# Redesigning an antibody against a Giesbergeria glutathione peroxidase

Our target is a Giesbergeria protein annotated as a glutathione peroxidase, possibly just one domain of it. The site is mostly loops, mixing hydrophobic patches with lysines and arginines, and the binder is an antibody Fv.

Target sequence: MTDTTTPPTLPDRLSIDPRSPHHIAAVFAHDIGIRLNGKERFDVEEYCVSEGWVKVPASKTVDRKGRPLLLTLKGAVEVFYK

Starting design: VH: QVQLVQSGAEVKKPGSSVKVSCKASGGSFRSPDSSWVRQAPGQGLEWMGSIFLFVGLPNYAQKFQGRVTITADESTSTAYMELSSLRSEDTAVYYCARGFSFYKPHWGQGTLVTVSS VL: DIQMTQSPSSVSASVGDRVTITCRASQGIDDDLNWYQQKPGKAPKLLIYAAKTLQSGVPSRFSGSGSGTDFTLTISSLQPEDFATYYCQQTDELTTFGQGTKVEIK

Backbone model:
Amino acid sequence: MTDTTTPPTLPDRLSIDPRSPHHIAAVFAHDIGIRLNGKERFDVEEYCVSEGWVKVPASKTVDRKGRPLLLTLKGAVEVFYK
Amino acid sequence: QVQLVQSGAEVKKPGSSVKVSCKASGGSFRSPDSSWVRQAPGQGLEWMGSIFLFVGLPNYAQKFQGRVTITADESTSTAYMELSSLRSEDTAVYYCARGFSFYKPHWGQGTLVTVSS
Amino acid sequence: DIQMTQSPSSVSASVGDRVTITCRASQGIDDDLNWYQQKPGKAPKLLIYAAKTLQSGVPSRFSGSGSGTDFTLTISSLQPEDFATYYCQQTDELTTFGQGTKVEIK
């Protein structure tokens, strides 16, 4: 169990989906910021720093569970604890 | 941690409407899906509807279709639930919950709405 | 509309007992099932998601099992703080809750 008073190192790839293999619950005990090409975004559902992309909800088109489909946006990704 | 703070208790007359707010703070890599769940005294949990915060796309339980409106203000990270044509059986505690899809680790404190003549 | 039926409606048990609560879906829902604990006057607390995955911070005496239509929440050794009502929730087709199971400590 990770120490919640000292945040874990932010991973290269992270997803808010608890079923994703890239979900790390201990990270979400802390406030996180994500920038794409220098501009902070608040709608990111998954990021990868080394591959340079974020996934964001795209439109009113939904999957079979009623969630918006995701769009992958390429660019320079920066991640940080607030 | 994400904290959800709801607006205060309300007493309403039958036939009127109520609008409950739910403001989220903390967590930038957010819990983008907001749900409303109510609980009448001594009863179980009842899902009313949800909204996908950044797209503004609501889904409603069929029982509440036509009476419930769920909206969100992305700039203030606040979701709203409005229930119209109130009747005595709408007396309940109304909870907001946030998370990913229907995974809801974060719940507001609840808002008691009492409908009485 | 997927109906979720919990049993029993209530159970009385002693500290240290193994408690089992079941939840049955009216159609297959794979592992799209969550369990919640709710104490009087408090919001529900997520215990288990994806049928078997323990939420962070939840004691290991709680476990979930099942898939498809039949699901079980088990408390391996009941503690005084486990007095509560437990709800299952299907998340396969929007969502619906079971009616709840009240666990009372003898």

Numbering runs sequentially along each chain. I label binder residues heavy or light; unlabelled residues are the target's. Every structure and binding change here comes from computation, with nothing measured at the bench. Each variant is built on, and compared with, the best design so far, which I call the template.

## 1. Heavy F54->W + light D32->L

Heavy F54, in CDR-H2, rests against F42 and D43, while light D32, in CDR-L1, forms salt bridges with R19 and K65. The predicted effect on binding is negative.

The tryptophan keeps its neighbours and adds a hydrogen bond to the F42 backbone. Leucine cannot pair with positive charges and only grazes them, making it the likelier culprit.

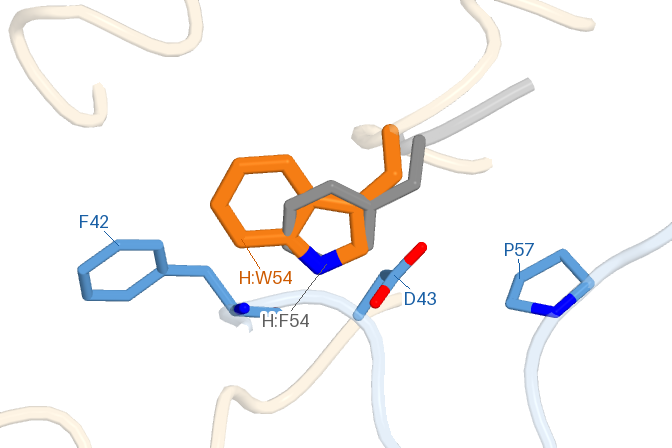
Heavy F54->W beside F42, D43 and P57, with the old side chain gray, the new one orange and target residues blue. The close-ups each come from a single predicted structure, whose polar contacts are dashed; the description keeps to bonds found in a majority of the models.

## 2. Heavy P32->V + light Y49->N

Heavy P32, in CDR-H1, touches I16, and light Y49, a framework residue, lies against P18. Here's my read on the prediction: probably a large loss in affinity.

Both replacements hardly reach their partners. Heavy F102 gains contacts, but heavy F100 leaves I16 and D17, and heavy D33 loses its salt bridge to R67. The disruption seems to spread beyond the mutations.

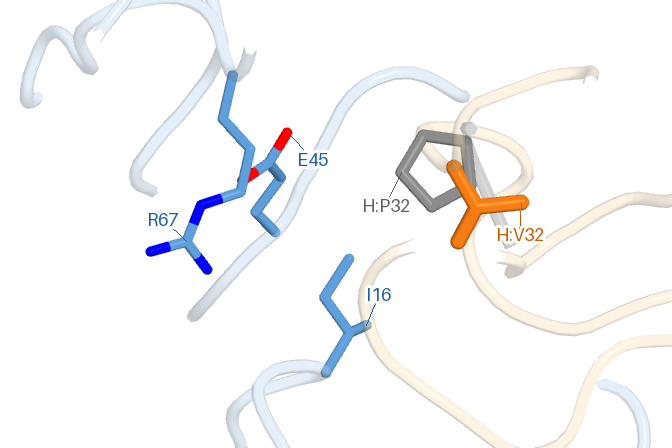
Heavy P32->V with I16, E45 and R67.

## 3. Heavy R30->I + heavy F54->Y

Both original residues touch F42, and heavy F54 also meets D43. Status of this pair: predicted affinity about level with the template, which stays.

The isoleucine contacts F28 instead, while the tyrosine preserves the ring's contacts and hydrogen-bonds to the F42 backbone. Both may be tolerated, or their effects may cancel.

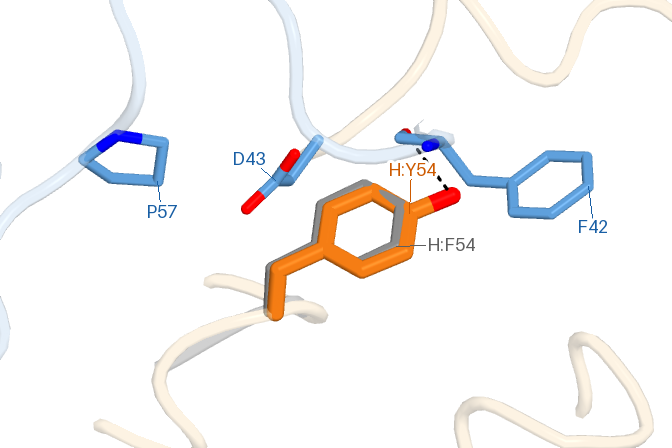
Heavy F54->Y with F42, D43 and P57.

## 4. Heavy P32->K + light D31->W

Here we replace the proline against I16 and the CDR-L1 aspartate paired with R19. The modelled effect on binding is strongly negative.

The lysine reaches E45 and hydrogen-bonds to the F42 and V44 backbones. Tryptophan, however, leans on R19 without balancing its charge, and the bridge from heavy D33 to R67 breaks. The new bonds apparently cannot make up for that.

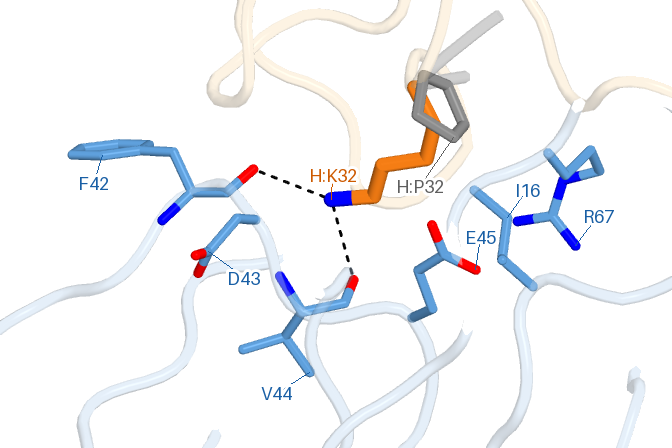
Heavy P32->K with I16, F42, V44, E45 and R67.

## 5. Heavy S101->P + light D31->M

Heavy S101, in CDR-H3, sits against R67, and light D31 pairs with R19. My read on this variant: probably a loss in predicted affinity.

Proline still touches R67, but heavy D33 and heavy F100 let go of it as heavy F102 moves in. Methionine finds no lasting partner. Either the rearrangement or the missing charge could be responsible.

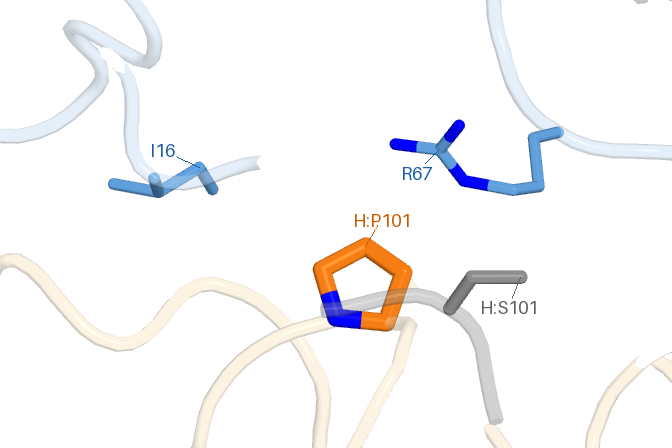
Heavy S101->P with I16 and R67.

## 6. Heavy D33->A + light S56->E

Heavy D33, in CDR-H1, is the salt-bridge partner of R67; light S56, in CDR-L2, has no stable contact. Status: computed affinity diminished versus the template.

Neither new residue engages the target. Heavy Y103 gains a hydrogen bond to R19, while light Y49 leaves P18. The missing bridge plausibly matters in this pose.

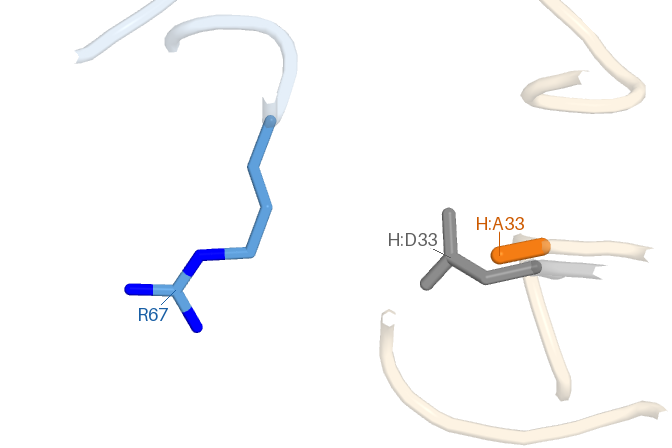
Heavy D33->A with R67.

## 7. Heavy S31->R + heavy P32->Y

Within CDR-H1, heavy S31 makes no consistent contact and heavy P32 touches I16. The predicted effect on binding is positive, and this variant becomes the template.

The arginine forms a salt bridge with E45 and a hydrogen bond to the G66 backbone, while the tyrosine has no settled partner. The antibody repositions, bringing heavy L53 onto P57 and K60 and giving up the bridge from heavy D33 to R67. Arginine's reach is an attractive explanation, though the tyrosine may help reshape the loop.

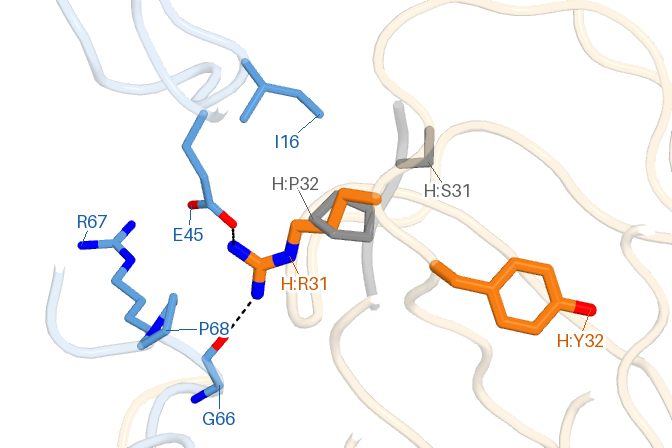
Heavy S31->R + heavy P32->Y with I16, E45, G66, R67 and P68.

## 8. Heavy L53->F + heavy F102->L

In our new template, heavy L53 of CDR-H2 nestles among P57, K60, V62 and P68, and heavy F102 of CDR-H3 meets K65. My read: probably a large drop in modelled affinity.

The new phenylalanine loses that patch, and the new leucine only brushes K65. A rigid ring may not fit where leucine does, although both changes cost contact.

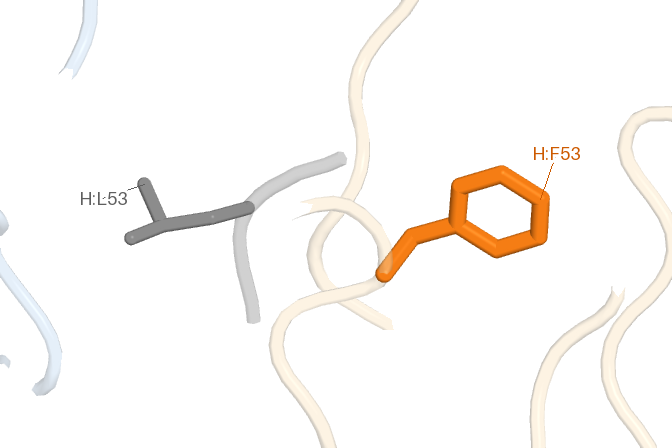
Heavy L53->F, with the old binder overlaid on the new pose and no target residue near enough to draw.

## 9. Heavy F52->V + light D31->I

Heavy F52, in CDR-H2, covers V62 and G66, and light D31 still pairs with R19. Status: predicted affinity below the template's.

Valine touches P68 instead, and the antibody moves, pulling heavy L53 off P57, K60 and P68. Isoleucine meets R19 without a charge. Lost bulk and lost charge pairing could both contribute.

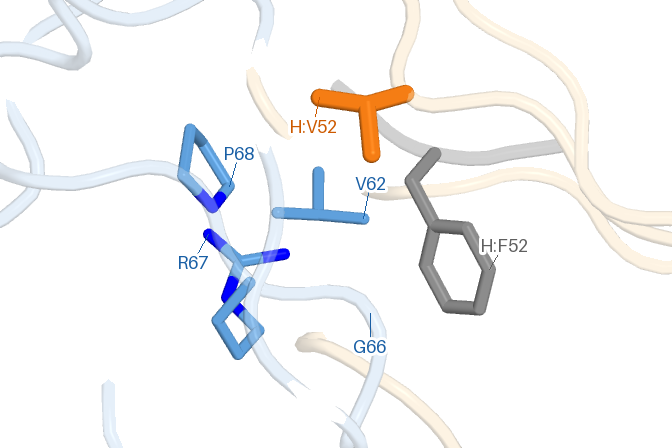
Heavy F52->V with V62, G66, R67 and P68.

## 10. Heavy L53->F + light L94->K

Heavy L53 occupies the patch around P57, while light L94, in CDR-L3, lies against R64 and shares a backbone hydrogen bond with it. The expected effect on binding is negative.

Neither replacement holds a contact, though heavy F54 picks up P57. Phenylalanine again fails to take leucine's place, and lysine may be repelled by R64.

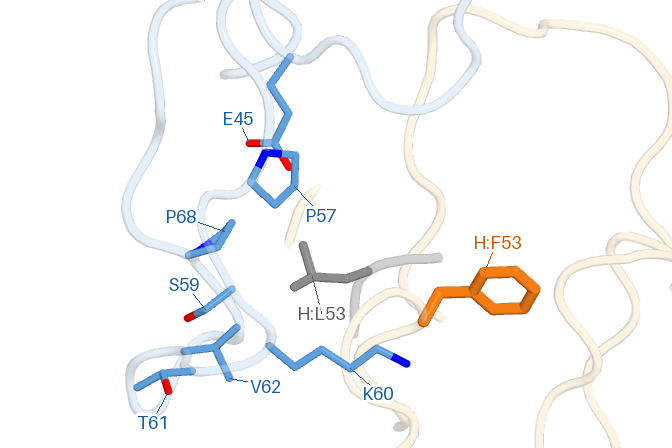
Heavy L53->F with P57, K60, V62 and P68.

## 11. Heavy V55->I + light D31->S

Heavy V55, in CDR-H2, touches K60, and light D31 bridges to R19. Here's my read: probably a steep fall in computed affinity.

Isoleucine keeps K60, but heavy L53 comes away from P57, K60 and P68, perhaps crowded by its larger neighbour. Serine is short and neutral, and scarcely meets R19.

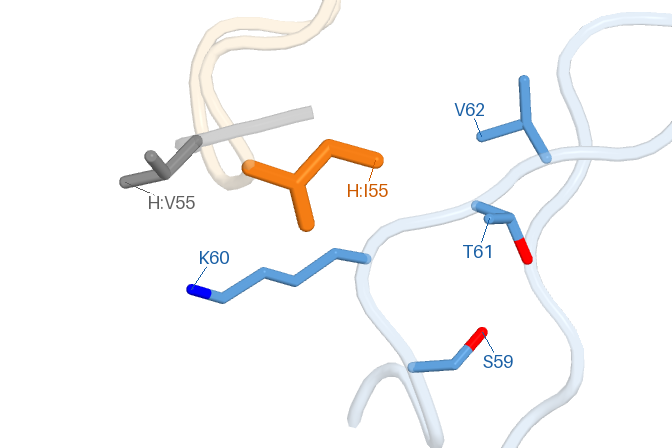
Heavy V55->I with S59, K60, T61 and V62.

## 12. Heavy G27->I + light D32->S

Heavy G27, in CDR-H1, just skims the target's D31; light D32 pairs with R19 and K65. Status: predicted affinity sharply diminished versus the template.

Isoleucine remains just as peripheral, while serine forfeits the salt bridges, as leucine did earlier. I suspect the missing charge, though replacing a flexible glycine could also strain the loop.

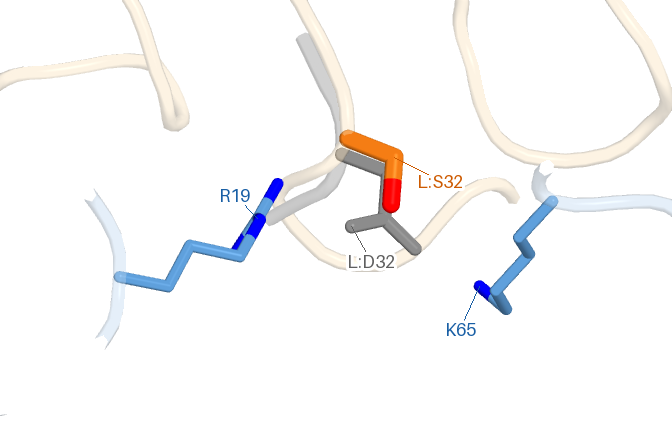
Light D32->S with R19 and K65.

## 13. Heavy L53->S + light D31->G

We now shrink the leucine among P57, K60, V62 and P68, along with the aspartate facing R19. The modelled effect on binding is negative.

Serine leaves the patch, and glycine hardly reaches R19. Light D30 gains a salt bridge to K65, apparently too little compensation. In this pose, neither a smaller nor a larger residue has reproduced leucine's fit.

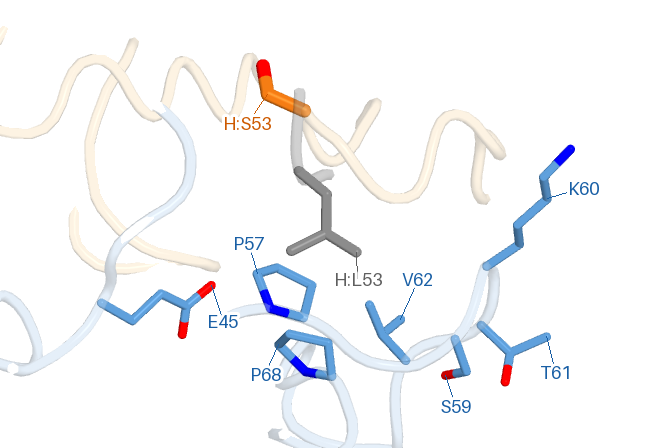
Heavy L53->S with P57, K60, V62 and P68.

## 14. Heavy F29->V + heavy G56->D

Heavy F29, in CDR-H1, sits among L14, I16, F28, I34, V44 and Y47, while heavy G56, in CDR-H2, grazes K60. My read: probably a gain in predicted affinity, so this becomes the template.

The mutated residues' contacts don't explain it: valine leaves the hydrophobic cluster, and aspartate still only grazes K60. But the antibody settles differently. Heavy S28 forms a backbone hydrogen bond with F28, and heavy R31 reaches I32, while heavy L53 releases P57 and K60. The smaller valine may permit this arrangement, though neither mutation is tested alone.

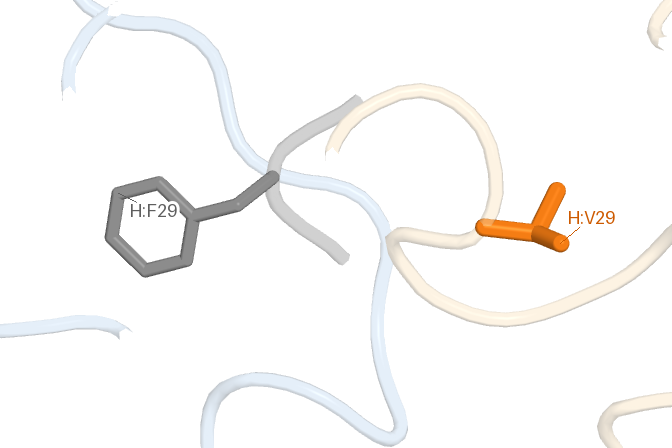
Heavy F29->V, with the old binder superimposed on the new pose and no target residue within drawing range.

## 15. Heavy R31->V + heavy F54->H

Heavy R31 now hydrogen-bonds to the backbones of I32, R41 and F42 and lies along I32, I34 and F42. Heavy F54 rests on F42 and D43. Status: expected affinity lower than the template's.

Valine touches only I16, and its side chain cannot donate hydrogen bonds. Histidine keeps the ring's contacts and bonds to the F42 backbone, so losing arginine is the more plausible cause.

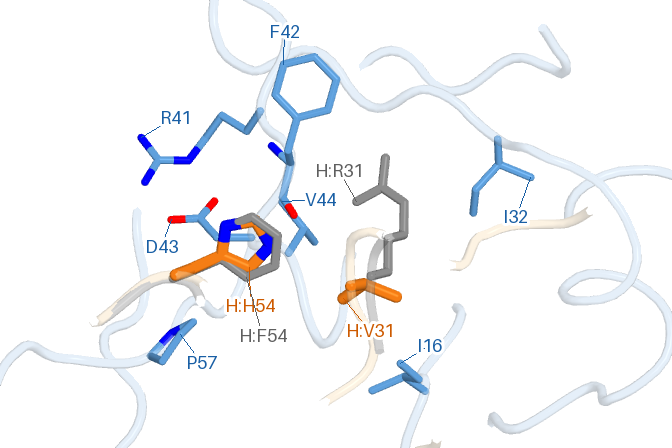
Heavy R31->V + heavy F54->H with I16, I32, R41, F42 and D43.

## What this target wants

The best design is variant 14, carrying heavy F29->V + heavy S31->R + heavy P32->Y + heavy G56->D. Its predicted binding is far better than the starting design's, and its interface is modelled with confidence.

Final design: VH: QVQLVQSGAEVKKPGSSVKVSCKASGGSVRRYDSSWVRQAPGQGLEWMGSIFLFVDLPNYAQKFQGRVTITADESTSTAYMELSSLRSEDTAVYYCARGFSFYKPHWGQGTLVTVSS VL: DIQMTQSPSSVSASVGDRVTITCRASQGIDDDLNWYQQKPGKAPKLLIYAAKTLQSGVPSRFSGSGSGTDFTLTISSLQPEDFATYYCQQTDELTTFGQGTKVEIK

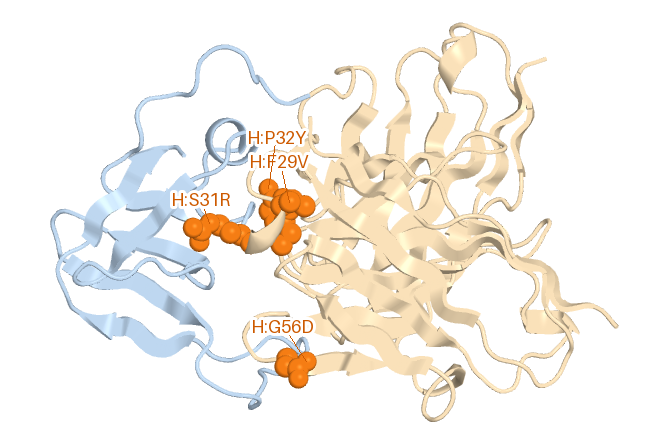
The whole final complex, with the target pale blue, the binder pale orange and side chains changed from the start as orange spheres.

The predictions favor arginine at heavy 31, long enough to lie along hydrophobic residues while donating hydrogen bonds to the target backbone. Nearby, heavy S28 adds backbone bonds and heavy Y32 meets I16. They also favor acidic light-chain residues facing the basic loops: light D31 with R19, light D32 with R19 and K65, and light D92 with R64.

Aromatic rings supply much of the remaining modelled contact: heavy F52 over G66 through P68, heavy F54 against F42 and D43, heavy F100 across I16 through P18, and heavy Y103 and light Y49 at P18. Other rings keep the contacts at heavy 54, with no evident gain.

Above all, the predictions argue against removing the charge at light 31 or 32. Every variant that does so fares worse, although each carries a second mutation. They also discourage shortening heavy R31 or adding a positive charge beside R64. Contacts such as those of heavy F29, heavy D33 and heavy L53 depend on the pose, so judge each mutation by the whole interface it produces.